# A minibinder against a glyoxalase/bleomycin resistance/dioxygenase family protein

The target is a gammaproteobacterial glyoxalase/bleomycin resistance/dioxygenase family protein.

Target sequence: MKPTAILIHVPNVAEGVVWYQQAFPQARAEYLPEFDFTLLHVGDFTIEVVQADEKVSEGKKGTVLYWQVKSLDAALEYLTSIGAKLYRGPMLIDGNNRMCQLEDPFGNLIGLKGQ

Starting binder: NSKLSDEVIDEVAELFALRLKSMLENGKASEEGIGRFLLRMAKFIKDKDISMEEFLKKFIKHLQ

Predicted starting complex, target first:
């Protein structure tokens, strides 16, 4: 088994895709016209912004994916400048390594690890 | 606001530069979209009390 994708449930997919392209500027967008769907490629991993419904929706409970960043302070400054909100941390893991969680504009959490 | 370190400012400038490159690479950047991007970057620079000249030097370096 290897990780391949995260599905991020949002109230409005078009708005979610725009925001996640801003949040992950290194991502490569691929539009799939058969499905009217946009993949955001980060290497071999995909961010997949999907329509929330009554069964699966945005939220701050359960699993949080963590992303490696170079500087936690720089990632925090950039992501908050585009509408994310610090939710938890920063906290030390060891030495100079830290972690935090940000809330996206839709009510999901994004984990960050970095210096 | 407290002063951000030069290294943090440079990394933020790199992130803004990556976003602009992505918008232009997709070939879909509208004048309105670029305008919103520039206003957001300018607001960040102002809110953090960063020298516009110094930030733009870093930003332009990362665009190259």
């Amino acid at each position: 088994m290897k990780p391949t994708a995260i599905l991020i449930h949002v109230p409005n997919v078009a708005e979610g895709v725009v925001w996640y392209q801003q949040a992950f500027p290194q991502a490569r967008a691929e539009y799939l016209p058969e499905f009217d769907f946009t993949l955001l490629h980060v290497g071999d991993f995909t961010i997949e912004v999907v329509q929330a419904d009554e069964k699966v929706s945005e939220g701050k409970k359960g699993t949080v994916l963590y992303w490696q960043v170079k500087s936690l302070d720089a990632a925090l400054e950039y992501l908050t400048s585009i509408g994310a909100k610090l939710y938890r941390g920063p906290m030390l893991i060891d030495g100079n390594n830290r972690m935090c969680q940000l809330e996206d504009p839709f009510g999901n959490l994004i984990g960050l690890k970095g210096q | 606001n407290s002063k951000l370190s030069d290294e943090v400012i440079d990394e933020v400038a790199e992130l803004f530069a990556l976003r602009l490159k992505s918008m232009l690479e997709n070939g879909k950047a509208s004048e309105e979209g670029i305008g919103r991007f520039l206003l957001r970057m300018a607001k960040f620079i102002k809110d953090k009390d960063i020298s516009m000249e110094e930030f733009l030097k870093k930003f332009i370096k990362h665009l190259q």

All structures and binding outcomes here are computed predictions, not assay measurements.

## The binder's central loop and first helix

Step 1 changes binder lysine 28 to glutamate and leucine 39 to lysine, and is predicted to be beneficial. Glu28, in the loop, grazes target Gln21, where lysine had no lasting contact. Position 39, in the second helix, has none before or after. The contacts explain little, but both substitutions enter the working design.

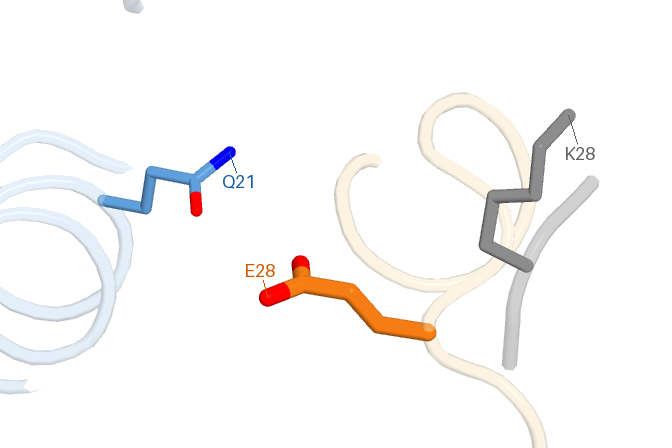
Lysine 28 to glutamate near target Gln21, with the old side chain gray, the new one orange and target residues blue. In every panel, a dashed line is a polar contact in that particular model; the text counts only contacts that most of the models share.

Step 2, leucine 15 to isoleucine with serine 22 to leucine, is strongly disfavored by the calculation. In the first helix, Ile15 adds target Ala74 to leucine's contact with target Tyr78, and Leu22 leans on target Gln26. However, binder Arg40 loses its hydrogen bond to the target Ser81 backbone while gaining one to target Gln22. The helix may sit less well with these differently shaped side chains.

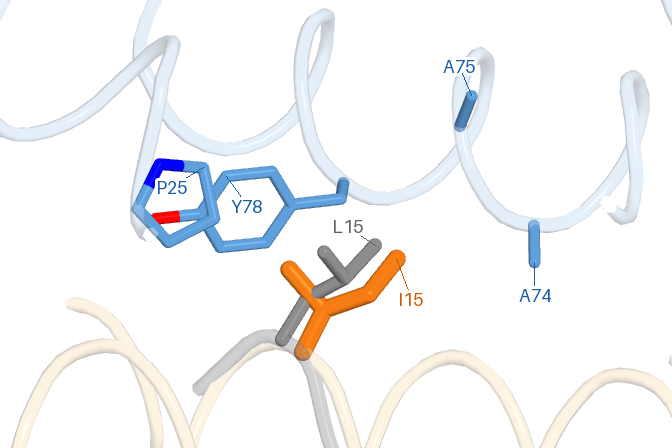
Leucine 15 to isoleucine beside target Ala74, Ala75 and Tyr78.

Step 3 changes leucine 15 to phenylalanine, leucine 18 to tyrosine and phenylalanine 44 to tryptophan, and is expected to give a weaker binder. Each gains partners on the target: Phe15 reaches Pro25, Ala74 and Ala75, Tyr18 reaches Gln26, and Trp44 hydrogen-bonds to Glu77. Broader contact evidently need not mean a better fit.

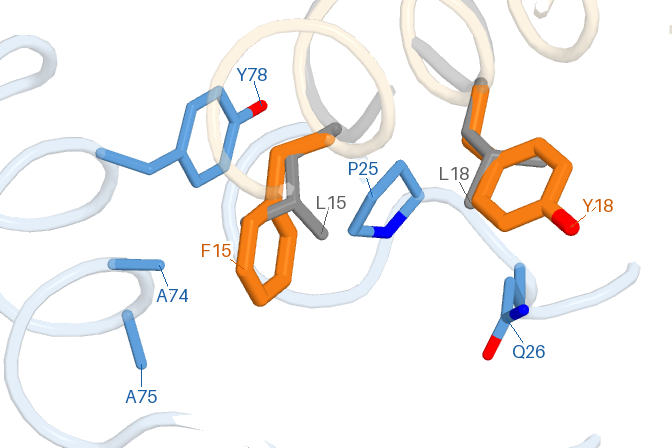
Leucine 15 to phenylalanine and leucine 18 to tyrosine near target Pro25, Gln26 and Tyr78.

## The second helix at target Ser81

Step 4 combines glutamate 7 to lysine, valine 8 to threonine and arginine 40 to isoleucine, and is predicted to be helpful. Position 7 stays out of contact, and Thr8 keeps valine's place against target Asp73 and Ala74. Ile40 rests on target Ser81, giving up arginine's backbone hydrogen bond there and its contact with target Ile82. Compact nonpolar packing may suit this spot, though no substitution is tested alone. All three carry forward.

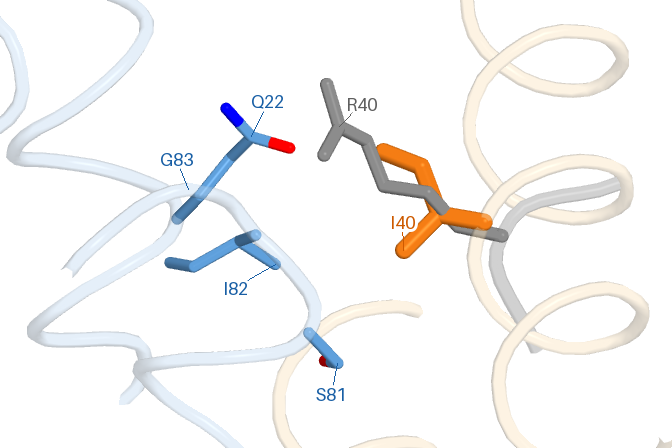
Arginine 40 to isoleucine among target Gln22, Ser81 and Ile82.

## The target's Pro25 loop and Tyr78 helix

In step 5, phenylalanine 16 to glutamate, serine 22 to tryptophan and glutamate 28 to histidine are predicted to be highly deleterious. No reliable placement of the binder emerges. Plausibly, a charge cannot replace Phe16 against target Tyr78, or tryptophan cannot fit where Ser22 hydrogen-bonds to the target Pro25 backbone.

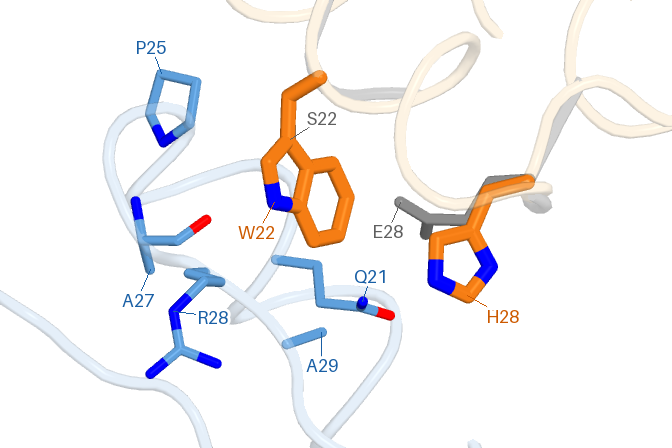
Serine 22 to tryptophan and glutamate 28 to histidine near target Gln21 and Pro25, overlaid on the earlier pose.

Step 6, serine 22 to glycine, asparagine 26 to glutamine and phenylalanine 44 to histidine, is far inferior by the score. Binder Gln26 reaches target Arg28 and hydrogen-bonds to the target Ala29 backbone. That apparently cannot offset Gly22 losing serine's hold on target Pro25 and His44 losing phenylalanine's contact with target Glu77.

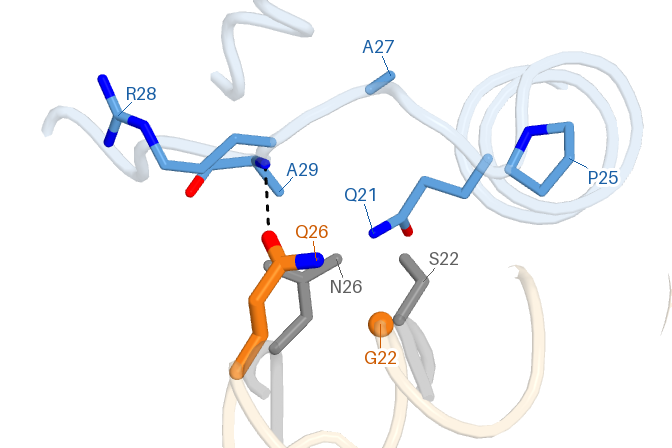
Asparagine 26 to glutamine and serine 22 to glycine along target Pro25, Arg28 and Ala29.

Step 7 changes valine 12 to lysine and asparagine 26 to tryptophan, and a much weaker binder is expected. Its position on the target becomes uncertain. Val12 lay against target Ala74, a small nonpolar partner probably unsuited to a charge, while Asn26 only skimmed the target.

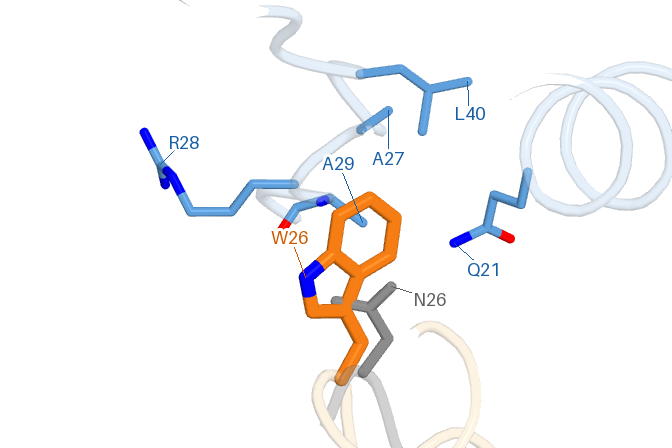
Asparagine 26 to tryptophan near target Ala27, Arg28 and Ala29, overlaid on the earlier pose.

Glutamate 11 to tyrosine with arginine 19 to methionine, step 8, is predicted to be very harmful. The binder docks differently. Tyr11 trades a hydrogen bond to target Ser71 for packing on target Ala74 and Ala75, while Met19 leaves target Gln21 and Gln22. The lost polar groups may have helped position the helix.

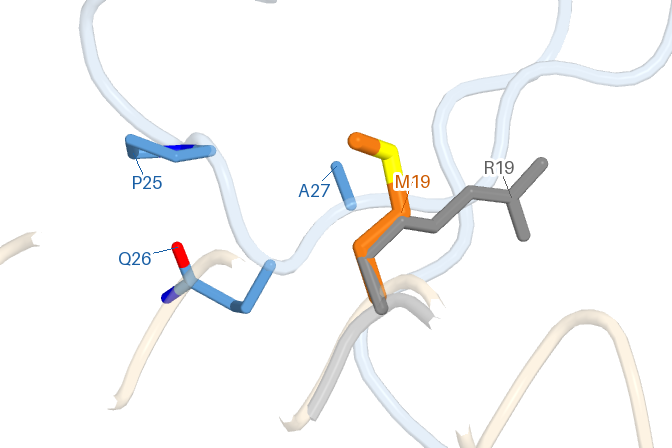
Arginine 19 to methionine near target Pro25 and Gln26, with the old binder overlaid on the new pose.

Step 9, arginine 19 to asparagine and isoleucine 40 to threonine, is predicted to be neutral. Asn19 loses target Gln21 and Pro25 but keeps Gln22 and hydrogen-bonds to Tyr78. Thr40 only grazes target Ser81, and binder Glu14 gains a salt bridge with target Lys70. Gains and losses seem to balance, and the working design stands.

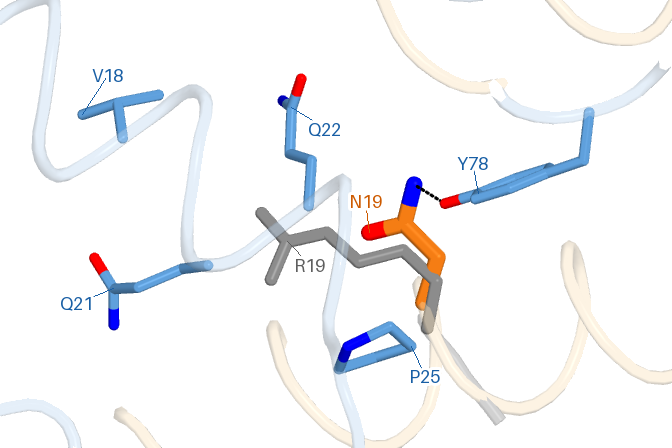
Arginine 19 to asparagine beside target Gln22 and Tyr78.

The calculation strongly disfavors step 10, leucine 15 to glutamine and phenylalanine 16 to leucine. Leu16 still meets target Tyr78, but Gln15 only brushes target Ala74 and Tyr78, where leucine packed. A polar amide is probably a poor cover for this methyl group and aromatic ring.

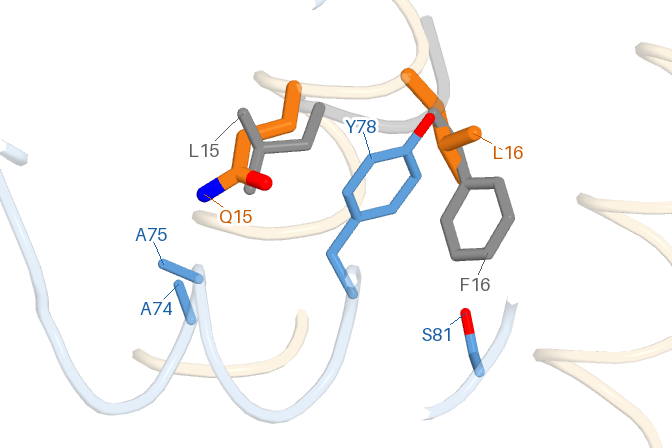
Leucine 15 to glutamine and phenylalanine 16 to leucine facing target Ala74 and Tyr78.

Step 11, serine 22 to asparagine and glutamate 28 to leucine, is inferior by the score. Asn22 keeps serine's contacts and adds a hydrogen bond to the target Ala27 backbone, while Leu28 grazes target Gln21 as glutamate did. The contacts do not explain the decline.

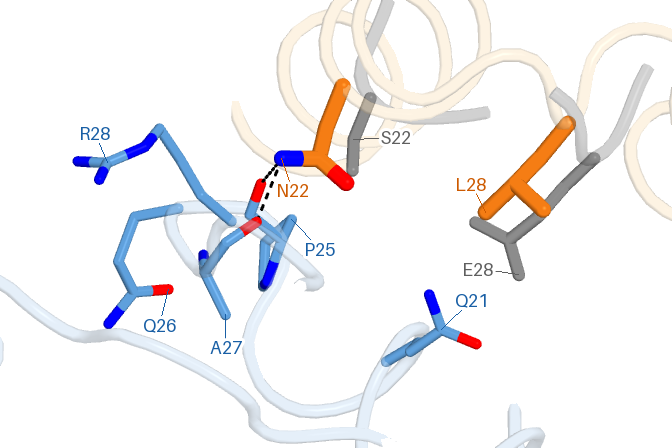
Serine 22 to asparagine and glutamate 28 to leucine near target Gln21, Pro25 and Ala27.

## The patch around target Ala74

Step 12 changes glutamate 11 to methionine, valine 12 to aspartate and leucine 15 to arginine, and is predicted to be severely deleterious. No dependable pose remains. Methionine cannot reproduce the hydrogen bond to target Ser71, and burying two charges against target Ala74 would likely be costly.

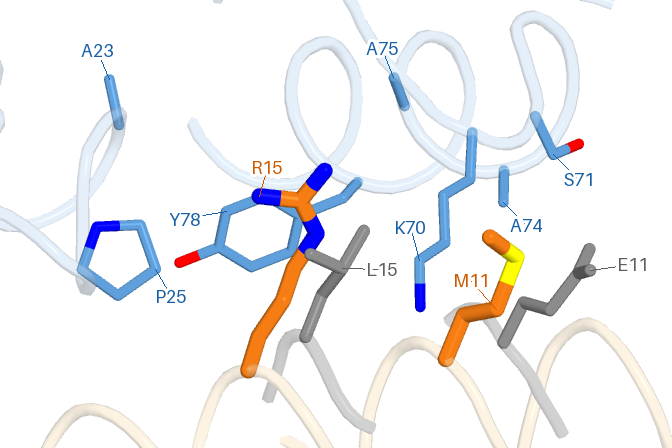
Leucine 15 to arginine and glutamate 11 to methionine near target Ser71, Ala74 and Tyr78.

Step 13 brings leucine 4 to tyrosine, leucine 15 to alanine and asparagine 26 to isoleucine, and is expected to yield a far weaker binder. Again the placement is uncertain. Leu4 rested on target Glu77, and alanine may be too short to replace Leu15 across target Ala74 and Tyr78.

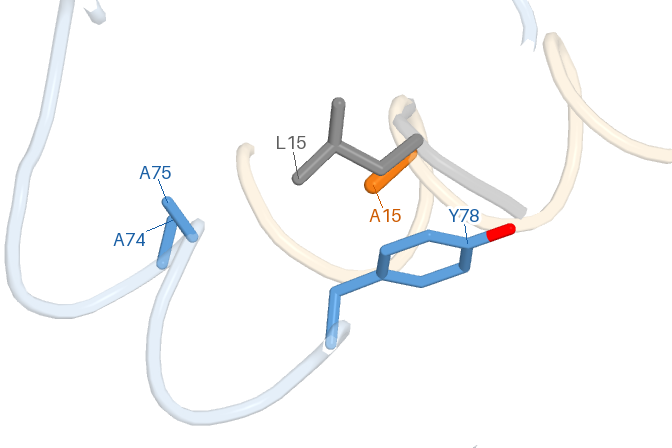
Leucine 15 to alanine beside target Ala74 and Tyr78, overlaid on the earlier pose.

## Around target Gln22 and Pro25

Step 14, leucine 18 to glutamate and phenylalanine 37 to threonine, is favored by the calculation. Glu18 keeps target Pro25 but releases target Gln26. In the second helix, Thr37 hydrogen-bonds to target Gln22, where phenylalanine had no stable contact. Binder Glu14 also pairs with target Lys70, and binder Arg19 bonds to the target Pro25 backbone. These polar links may explain the gain, and both substitutions are kept.

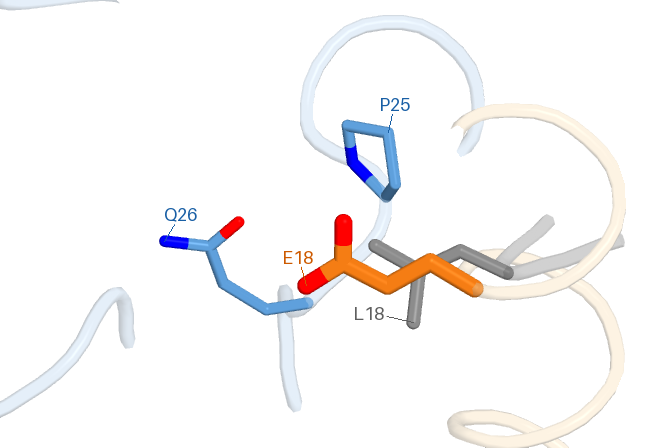
Leucine 18 to glutamate beside target Pro25 and Gln26.

Step 15 changes glutamate 18 to arginine and arginine 19 to tryptophan, and is predicted to be very harmful. Arg18 lies near target Lys70, which probably repels it. Trp19 bonds to target Gln26 but lacks arginine's hydrogen bonds to the target Gln21 and Pro25 backbones. The binder shifts, and its Leu15 leaves target Ala74 and Tyr78.

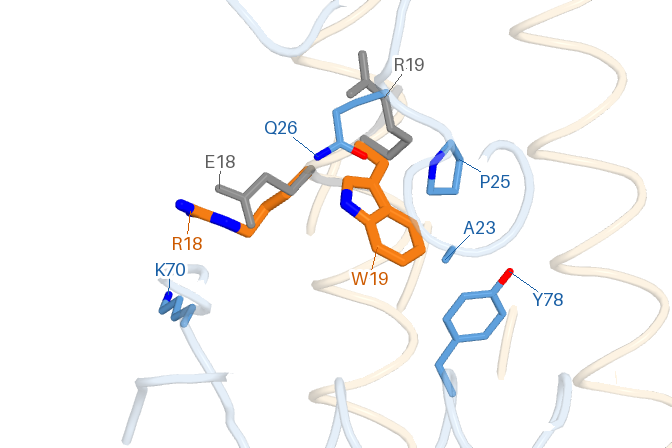
Arginine 19 to tryptophan and glutamate 18 to arginine near target Pro25 and Lys70, with the old binder overlaid on the new pose.

Step 16, glutamate 18 to aspartate and arginine 19 to glutamate, is far inferior by the score. Asp18 leaves target Pro25 for a salt bridge with target Lys70. Glu19 still touches that proline but cannot donate arginine's hydrogen bonds, a loss that may outweigh the new ion pair.

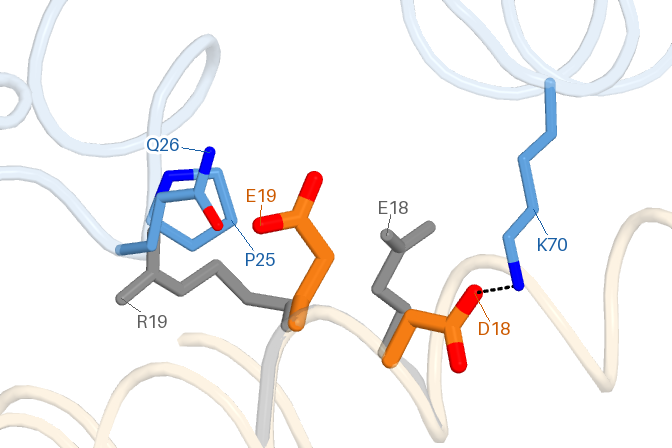
Arginine 19 to glutamate and glutamate 18 to aspartate near target Pro25 and Lys70, with the old binder overlaid on the new pose.

In step 17, glutamate 11 to leucine, arginine 19 to tryptophan and glutamate 28 to valine are strongly disfavored by the calculation. Leu11 touches target Ser71 without hydrogen-bonding, and Val28 loses the bonds glutamate now makes to target Gln21 and Ala29. Trp19 again lies on target Tyr78 in a shifted pose, possibly displacing binder Leu15.

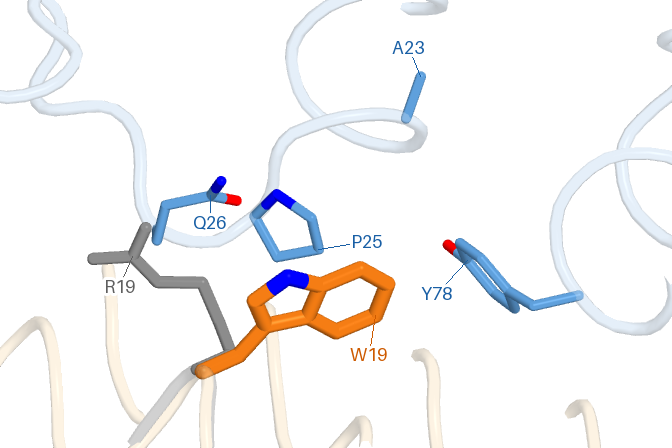
Arginine 19 to tryptophan beside target Pro25, Gln26 and Tyr78, with the old binder overlaid on the new pose.

## What the target asks of a binder

The best design carries the substitutions of steps 1, 4 and 14. It is far superior to the start by the score, with a confidently modelled interface.

Final binder: NSKLSDKTIDEVAELFAERLKSMLENGEASEEGIGRTLKIMAKFIKDKDISMEEFLKKFIKHLQ

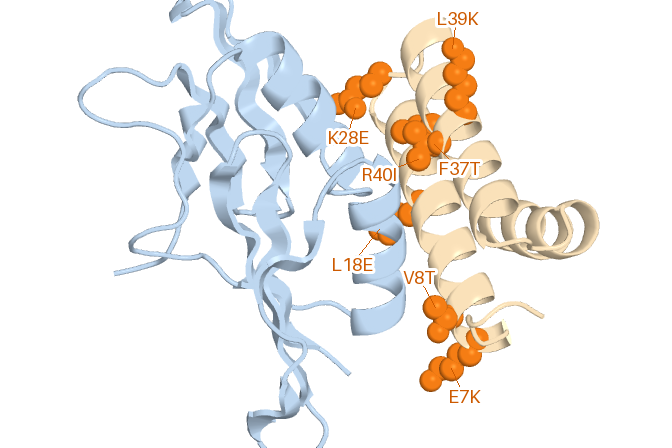
The final complex, with the target pale blue, the binder pale orange and side chains that differ from the start as orange spheres.

Because substitutions came in groups, preferences at single positions are inferences. The predictions favor a nonpolar core of binder Val12, Leu15 and Phe16 over target Ala74 and Tyr78, flanked by binder Ile40 and Phe44 at target Ser81. Every variant replacing Leu15 or the small, hydrogen-bonding Ser22 fares worse.

Around that core they favor polar partners. Binder Glu11 meets target Ser71, Glu14 meets target Lys70, and Thr37 meets target Gln22. Binder Arg19, Ser22 and Glu28 hydrogen-bond to the target backbone between Gln21 and Ala29, although a variant with asparagine at 19 is predicted to be harmless.

The predictions disfavor charges in the core, tryptophan at binder positions 19, 22 or 26, a positive charge near target Lys70, and trading peripheral hydrogen bonds for nonpolar bulk.